How can an antibody grip a surface where oily side chains, exposed backbone and charges lie side by side? This site on the potassium transporter TrkA poses that problem, mixing nonpolar strand residues with proline- and glycine-containing loops, arginines and aspartates.

Target sequence: MAGQVPITETPLPGIGTQYTLSTTAGRAISVVAGRDGVRRIAFYNVDDPDACGPGVRLTRAEALALAELLAED

Starting antibody Fv: VH: EVQLVESGGGLVQPGGSLRLSCAASGYTFTSYSINWVRQAPGKGLEWVGDILILFDIINYNQNFKDRFTISRDKSKNTAYLQMNSLRAEDTAVYYCARIDFYSPPGEISFYWGQGTLVTVSS VL: DIQMTQSPSSLSASVGDRVTITCRASESLVYDGTIVLNWFQQKPGKAPKLLIYSVSKLESGVPSRFSGSGSGTDFTLTISSLQPEDFATYYCHQMASYPRAFGQGTKVEIK

Folding the sequences together gives this model.
Amino acid sequence: MAGQVPITETPLPGIGTQYTLSTTAGRAISVVAGRDGVRRIAFYNVDDPDACGPGVRLTRAEALALAELLAED
Amino acid sequence: EVQLVESGGGLVQPGGSLRLSCAASGYTFTSYSINWVRQAPGKGLEWVGDILILFDIINYNQNFKDRFTISRDKSKNTAYLQMNSLRAEDTAVYYCARIDFYSPPGEISFYWGQGTLVTVSS
Amino acid sequence: DIQMTQSPSSLSASVGDRVTITCRASESLVYDGTIVLNWFQQKPGKAPKLLIYSVSKLESGVPSRFSGSGSGTDFTLTISSLQPEDFATYYCHQMASYPRAFGQGTKVEIK
Repeated sequence: MAGQVPITETPLPGIGTQYTLSTTAGRAISVVAGRDGVRRIAFYNVDDPDACGPGVRLTRAEALALAELLAED
Repeated sequence: EVQLVESGGGLVQPGGSLRLSCAASGYTFTSYSINWVRQAPGKGLEWVGDILILFDIINYNQNFKDRFTISRDKSKNTAYLQMNSLRAEDTAVYYCARIDFYSPPGEISFYWGQGTLVTVSS
Repeated sequence: DIQMTQSPSSLSASVGDRVTITCRASESLVYDGTIVLNWFQQKPGKAPKLLIYSVSKLESGVPSRFSGSGSGTDFTLTISSLQPEDFATYYCHQMASYPRAFGQGTKVEIK
């Protein structure tokens, strides 16, 4: 079975690329992978994205650490 | 219907400050960017800066970076242009514009406000 | 910074004429495989209106007499048969990199 989650890629000219995936219960995760190596991540309800906070800015090291935590069994 | 309404323009003396507002309605405010573009009387269009609303990513034309600040208030669906240390050459109509980036790439839309006039004169 | 130079700065033409406006960028406008060059029309006292996006794509509601072409650093806006309502100033605009930039504009006057 393919375990891939659909991810929408949106180029942001001059900034980087935005990746968005939908999760269960009508939520979404957006990540901006900046050309400067910085990762910005936001979590929001698809129906009311304006209610979310400003997101979290991660250095490259912090993003790698988060990726390892999320992959932990 | 998408609408952008600029306000806050007016007459101000050199060295003064002014805050412009771009009130947005008819769409999900955080899903897009807002650009500030100005046009001096009889002159061409000049990009001032922009903000990607969801992530508060802000970019400036370097000519203005030390005097102008872009911000937003998501609760009011409003973007701001704070202008300080104003000079005569800052006299212009100031527009805000929503720019859409789409997936698949290559689809772009622009929505402009009506503009607000700033006059910097003694 | 990318410089955007339009030619001519102004022109006069008659209704029915074919009008060509050029825009030159000092650097390539390719971003992630797409050329991010737009054309705007502006009439006096009004906000700009998008005509052409991504070099050659016609915005919804724009008459088919408008077309765009070009590649690399050289771009063209063409009006195949000028109409009285096409009296306006036209701007090219790049969004490939920061800072964003407009050309200086081309004023089209009807004889």

Binder residues are marked HC (heavy chain) or LC (light chain), unmarked residues belong to the target, and numbering is sequential along each chain. All structures and shifts in binding here are predictions, not measurements. Each round modifies the parent, the best design so far.

## Round 1

HC Leu54 rests on Ala42, while HC Phe55 covers Ser30, Val32, Arg40, Ile41 and Ala42. What do HC L54F and F55Y do in CDR-H2?

Result: The pair is predicted to be strongly deleterious, and no reliable complex emerges. These strands may lack room for an extra ring or hydroxyl, though either change could be responsible.

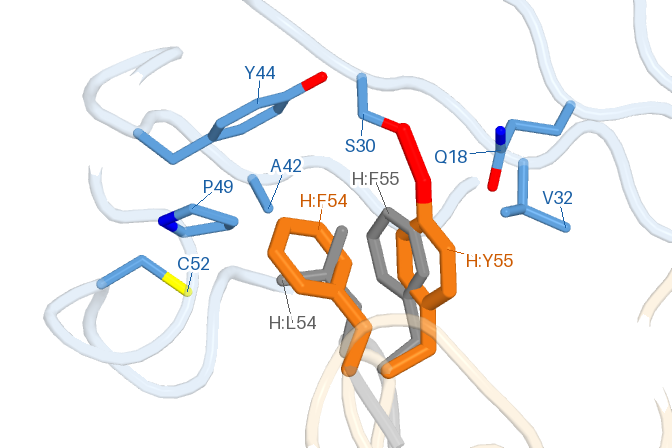
HC L54F and F55Y near Val32, Ala42 and Tyr44, with old side chains gray, new ones orange and target residues blue. In every panel, a dashed line is a polar contact in that particular model; the text follows the consensus of the predictions, so the two can differ.

## Round 2

HC Tyr102 grazes Thr10 and Pro11, and HC Ser103 grazes Glu9. LC Tyr31 contacts Leu12, Pro13 and Arg35 and hydrogen-bonds to the Leu12 and Gly16 backbone. How do HC Y102D, HC S103G and LC Y31V fare?

Result: They are predicted to be neutral, so the parent stays. LC Val31 only brushes Arg35, and CDR-H1 loses hydrogen bonds to Asp50. New contacts may compensate: HC Thr30 with Tyr44, HC Ser31 with Gln18, and LC Val36 with Pro13.

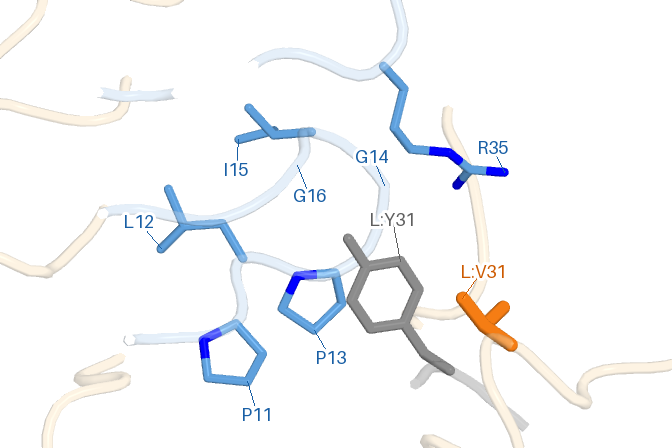
LC Y31V beside Leu12, Pro13 and Arg35.

## Round 3

In CDR-L3, LC Tyr98 lies against Gly14 and Ile15. What follows from LC Y98W?

Result: The variant is predicted to bind far more weakly, with no dependable pose. The larger indole may fit poorly so close to the target's backbone.

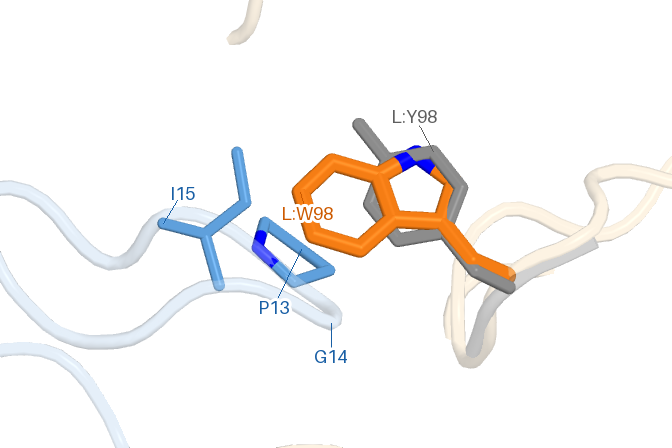
LC Y98W overlaid on the parent's pose, near Gly14 and Ile15.

## Round 4

HC Thr28 touches Pro49, HC Phe101 covers Leu12 and Pro13, and LC Arg100 hydrogen-bonds to the Pro13 backbone. What happens with HC T28Y, HC F101I and LC R100W?

Result: Much weaker binding is predicted, and the placement is uncertain. Losing the arginine's bond or the phenyl ring's packing could explain it, but neither is isolated here.

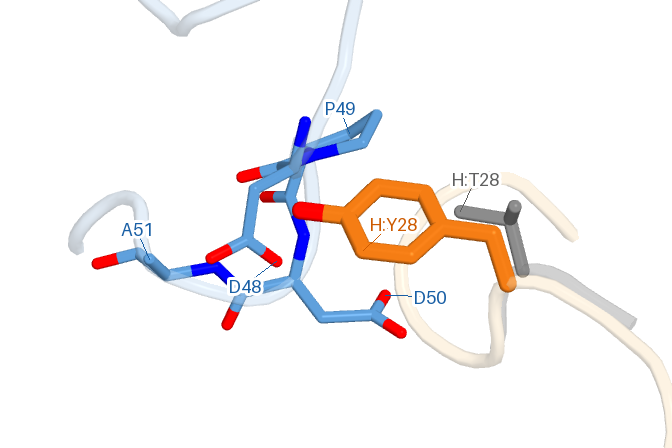
HC T28Y overlaid on the parent's pose, near Pro49 and Asp50.

## Round 5

HC Phe101 and LC Tyr98 together cover Leu12 through Ile15. How does binding respond to HC F101H with LC Y98S?

Result: The combination is predicted to be highly deleterious and yields no trustworthy structure. Both replacements are smaller and more polar, probably stripping nonpolar cover from this stretch.

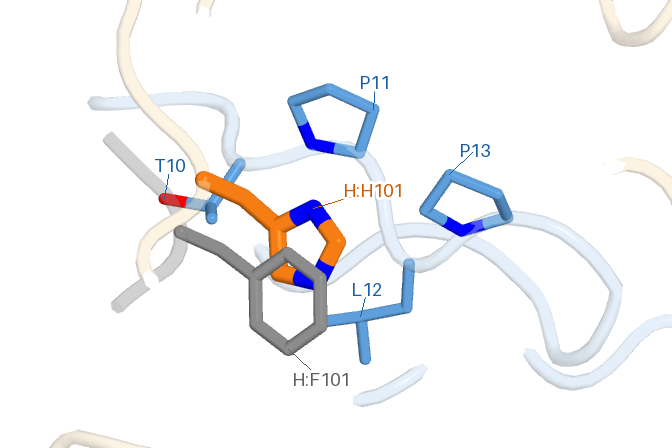
HC F101H next to Leu12 and Pro13.

## Round 6

In CDR-H3, HC Tyr102 and Ser103 skim target residues Glu9 through Pro11, while HC Pro105 has no lasting contact. Do HC Y102N, S103F and P105K matter?

Result: Predicted binding is about the same, and the changes are dropped. HC Phe103 settles against Pro11 and Pro13, while the other two make no stable contact, suggesting a tolerant edge of the interface.

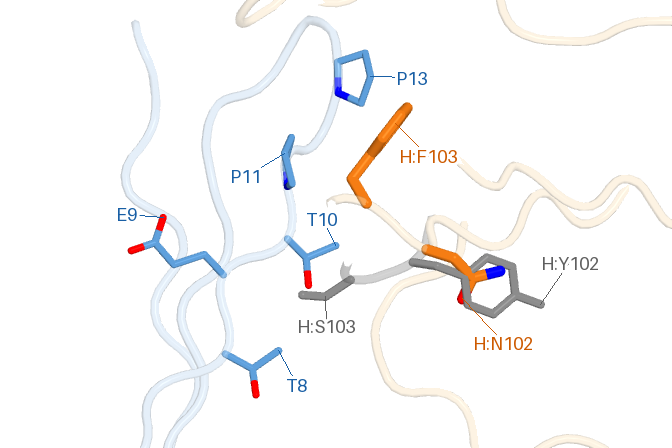
HC Y102N and S103F near Thr10, Pro11 and Pro13.

## Round 7

LC Ala96 lightly touches Pro13 and Gly14. What does the bulkier LC A96I do?

Result: It is predicted to be neutral and is not kept. Isoleucine still only skims those residues, so its bulk apparently adds little. LC Tyr31 loses its contacts with Leu12.

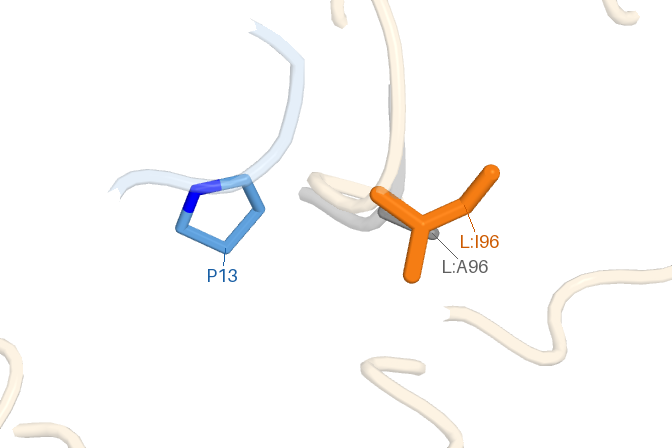
LC A96I beside Pro13.

## Round 8

HC Ser103 brushes Glu9, LC Tyr31 engages Leu12, Pro13, Gly16 and Arg35, and LC Arg100 bonds to Pro13. What comes of HC S103L, LC Y31K and LC R100M?

Result: This design is predicted to bind much more weakly, and its contacts are unresolved. Methionine cannot replace the arginine's hydrogen bond, and lysine may be repelled by Arg35.

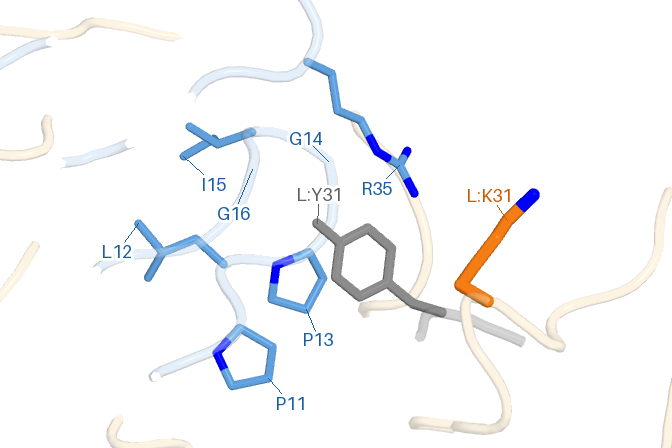
LC Y31K overlaid on the parent's pose, near Pro13 and Arg35.

## Round 9

HC Thr30 hydrogen-bonds to Asp50, and HC Phe55 sits on the strands around Val32 and Arg40. How do HC T30N and F55R perform?

Result: The predicted effect is severely deleterious, with no convincing pose. Trading a nonpolar ring for a positive charge beside Arg40 is a plausible cause, although the asparagine may contribute.

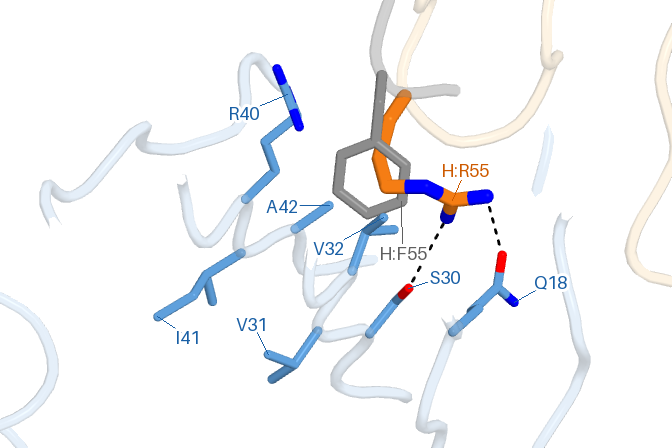
HC F55R near Val32, Arg40 and Ala42.

## Round 10

LC Arg100 donates a hydrogen bond to the Pro13 backbone. What does LC R100Y do alone?

Result: Binding is predicted to be far weaker, and no clear arrangement appears. Tyrosine can donate a hydrogen bond too, but its rigid ring may misplace the donor.

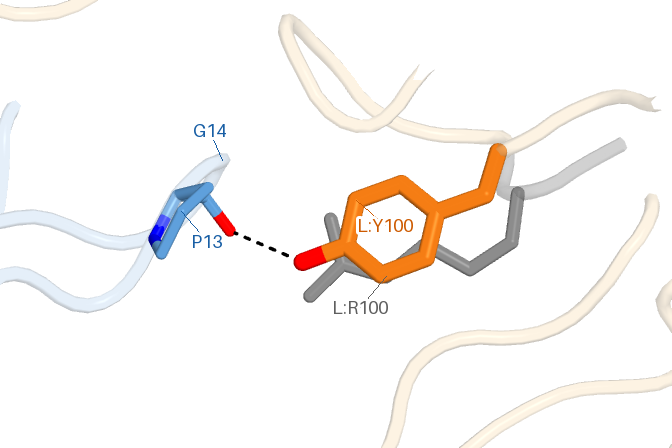
LC R100Y beside Pro13 and Gly14.

## Round 11

LC R100I gives the same Pro13-bonding position a branched, nonpolar side chain. What is the effect?

Result: The change is predicted to be strongly deleterious, leaving the pose in doubt. Isoleucine's side chain has no donor, which suggests that the backbone bond matters.

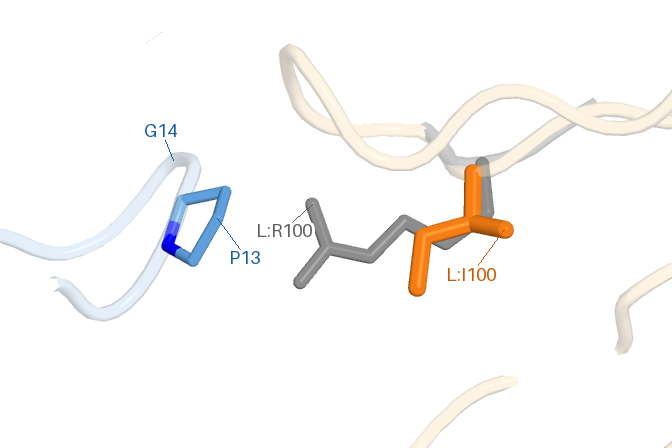
LC R100I overlaid on the parent's pose, near Pro13 and Gly14.

## Round 12

LC Asp32, in CDR-L1, only just reaches Pro11. How does LC D32F fare?

Result: The variant is predicted to bind far more weakly and cannot be placed reliably. The aspartate's slight contact does not explain so large a loss.

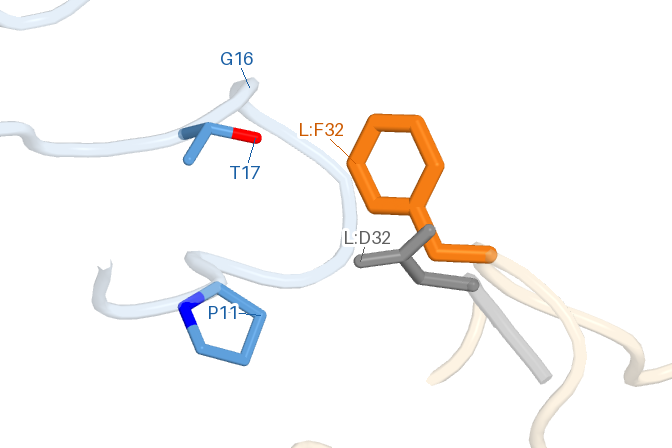
LC D32F near Pro11, Gly16 and Thr17.

## Round 13

HC Pro105 has no regular partner, whereas LC Arg100 bonds to Pro13. What about HC P105T with the charge-preserving LC R100K?

Result: Together they are predicted to be highly deleterious, without a credible complex. Since HC Pro105 is replaceable in round 6, lysine is the likelier cause. Arginine's reach and shape may matter beyond its charge.

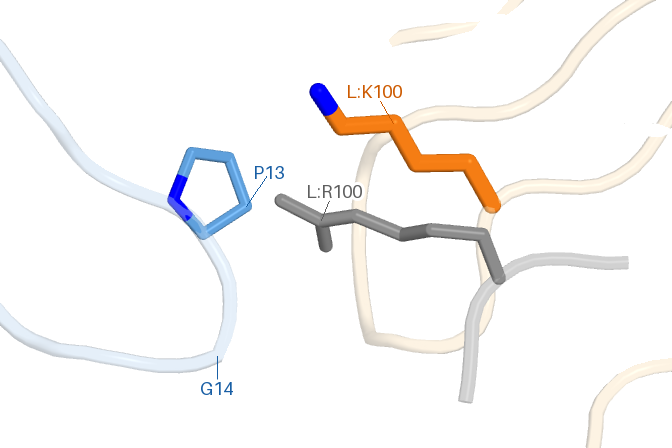
LC R100K beside Pro13 and Gly14.

## Round 14

LC Ala96 grazes Pro13 and Gly14, and LC Ser97 grazes Gly14. What do LC A96V and S97D bring?

Result: They are predicted to be beneficial, and this design becomes the parent. LC Asp97 forms a salt bridge with Arg35, LC Val96 keeps a light touch, and LC Tyr31 loses its bond to Leu12. The charge pair is the likely gain, though it is not tested alone.

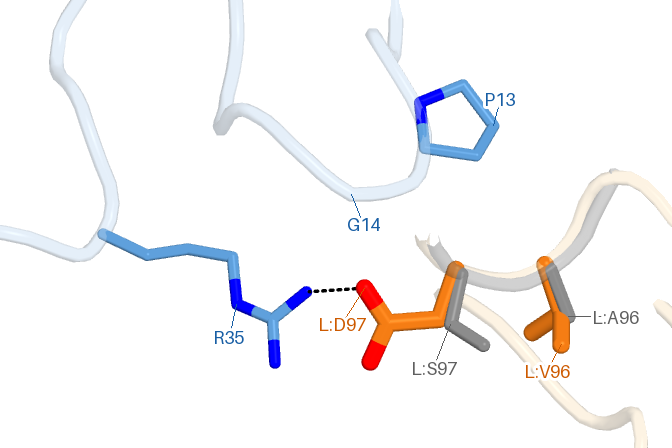
LC A96V and S97D with Pro13, Gly14 and Arg35.

## Round 15

HC Thr28 meets Pro49, HC Leu52 brushes Leu12 and Gln18, and LC Tyr98 covers Gly14 and Ile15. Where do HC T28I, HC L52V and LC Y98S lead?

Result: Predicted binding falls steeply, and the geometry is uncertain. As in rounds 3 and 5, LC Tyr98 is replaced, which points to its ring without clearing the other changes.

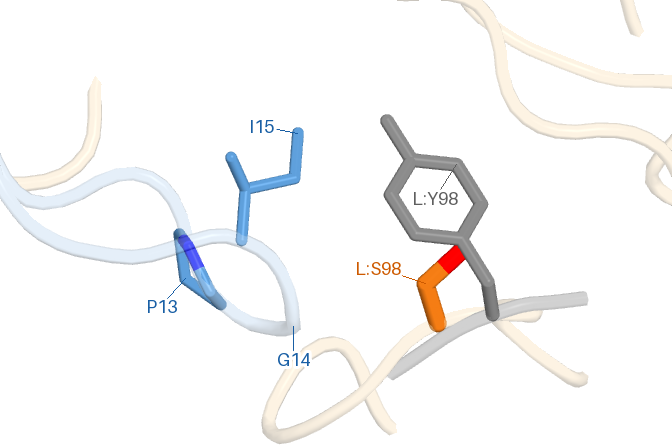
LC Y98S near Gly14 and Ile15.

## Round 16

HC Phe29, in CDR-H1, hydrogen-bonds to Asp50 through its own backbone. What happens with HC F29S?

Result: The variant is predicted to bind more tightly and becomes the parent. HC Ser29 has no persistent contact, and HC Thr30 leaves Asp50 for Pro49. HC Ser31 gains a hydrogen bond to Gln18, and HC Leu52 packs against Leu12. Removing the ring probably lets the loop settle differently.

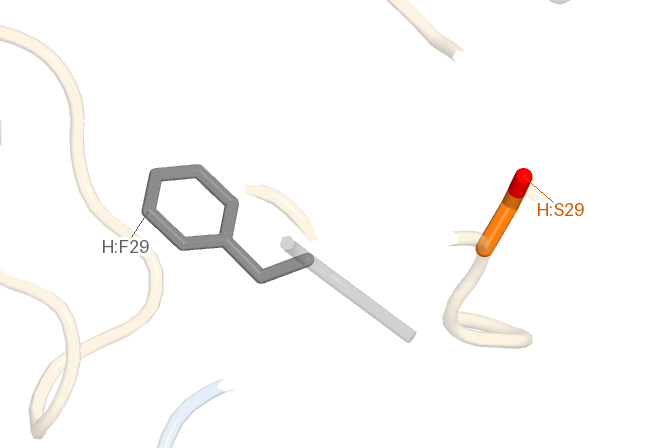
HC F29S, with the earlier binder overlaid on the variant's pose.

## Round 17

HC Thr30 now touches Tyr44 and Pro49, and its backbone bonds to Gln18. HC Ile57 contacts Ile15 and Arg40, while HC Tyr102 skims Thr10 and Pro11. How do HC T30P, I57L and Y102K fare?

Result: The trio is predicted to be beneficial and is kept. All three positions retain their contacts. Asp50 gains hydrogen bonds from HC Thr28 and HC Tyr32 but loses a salt bridge with HC Arg72 and packing with HC Lys74, and HC Leu52 leaves Ile15. Proline may stiffen CDR-H1 in a useful shape, but no single change can be credited.

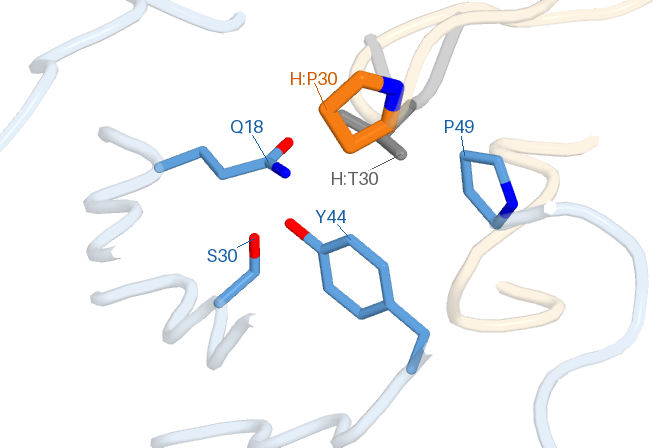
HC T30P near Gln18, Tyr44 and Pro49.

## What the target favors

The best design carries LC A96V and S97D with HC F29S, T30P, I57L and Y102K. Its interface is confidently modelled, and it is predicted to bind far more tightly than the start.

Final sequence: VH: EVQLVESGGGLVQPGGSLRLSCAASGYTSPSYSINWVRQAPGKGLEWVGDILILFDLINYNQNFKDRFTISRDKSKNTAYLQMNSLRAEDTAVYYCARIDFKSPPGEISFYWGQGTLVTVSS VL: DIQMTQSPSSLSASVGDRVTITCRASESLVYDGTIVLNWFQQKPGKAPKLLIYSVSKLESGVPSRFSGSGSGTDFTLTISSLQPEDFATYYCHQMVDYPRAFGQGTKVEIK

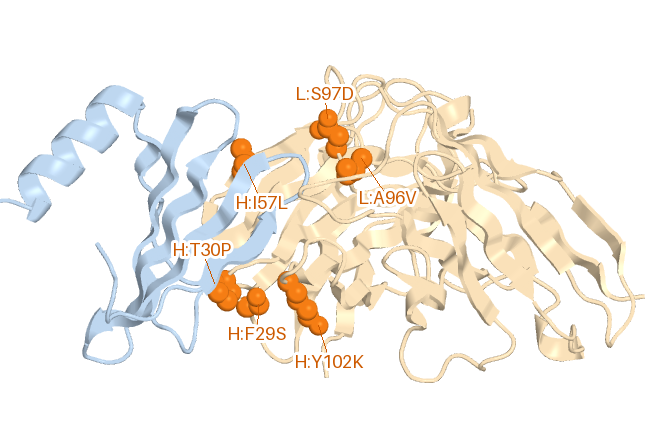
The final complex, with the target pale blue, the binder pale orange and changed side chains as orange spheres.

Along Leu12 to Gly16, the predictions favor aromatic cover from HC Phe101 and LC Tyr98, plus a backbone hydrogen bond from LC Arg100. LC Tyr31 also binds here, though one neutral combination does without it. An acid at LC position 97 appears to suit Arg35.

On the strands, they favor nonpolar side chains: HC Leu54, HC Phe55 and HC Leu57. In CDR-H1 they favor a small serine at HC position 29, perhaps helped by proline beside it, in a loop that hydrogen-bonds to Gln18 and Asp50. HC positions 102, 103 and 105 appear permissive.

The predictions argue against replacing LC Arg100 or LC Tyr98 and against phenylalanine at LC position 32. Less certainly, because the changes come in groups, they disfavor losing the HC Phe101 ring or adding bulk or positive charge at HC positions 54 and 55.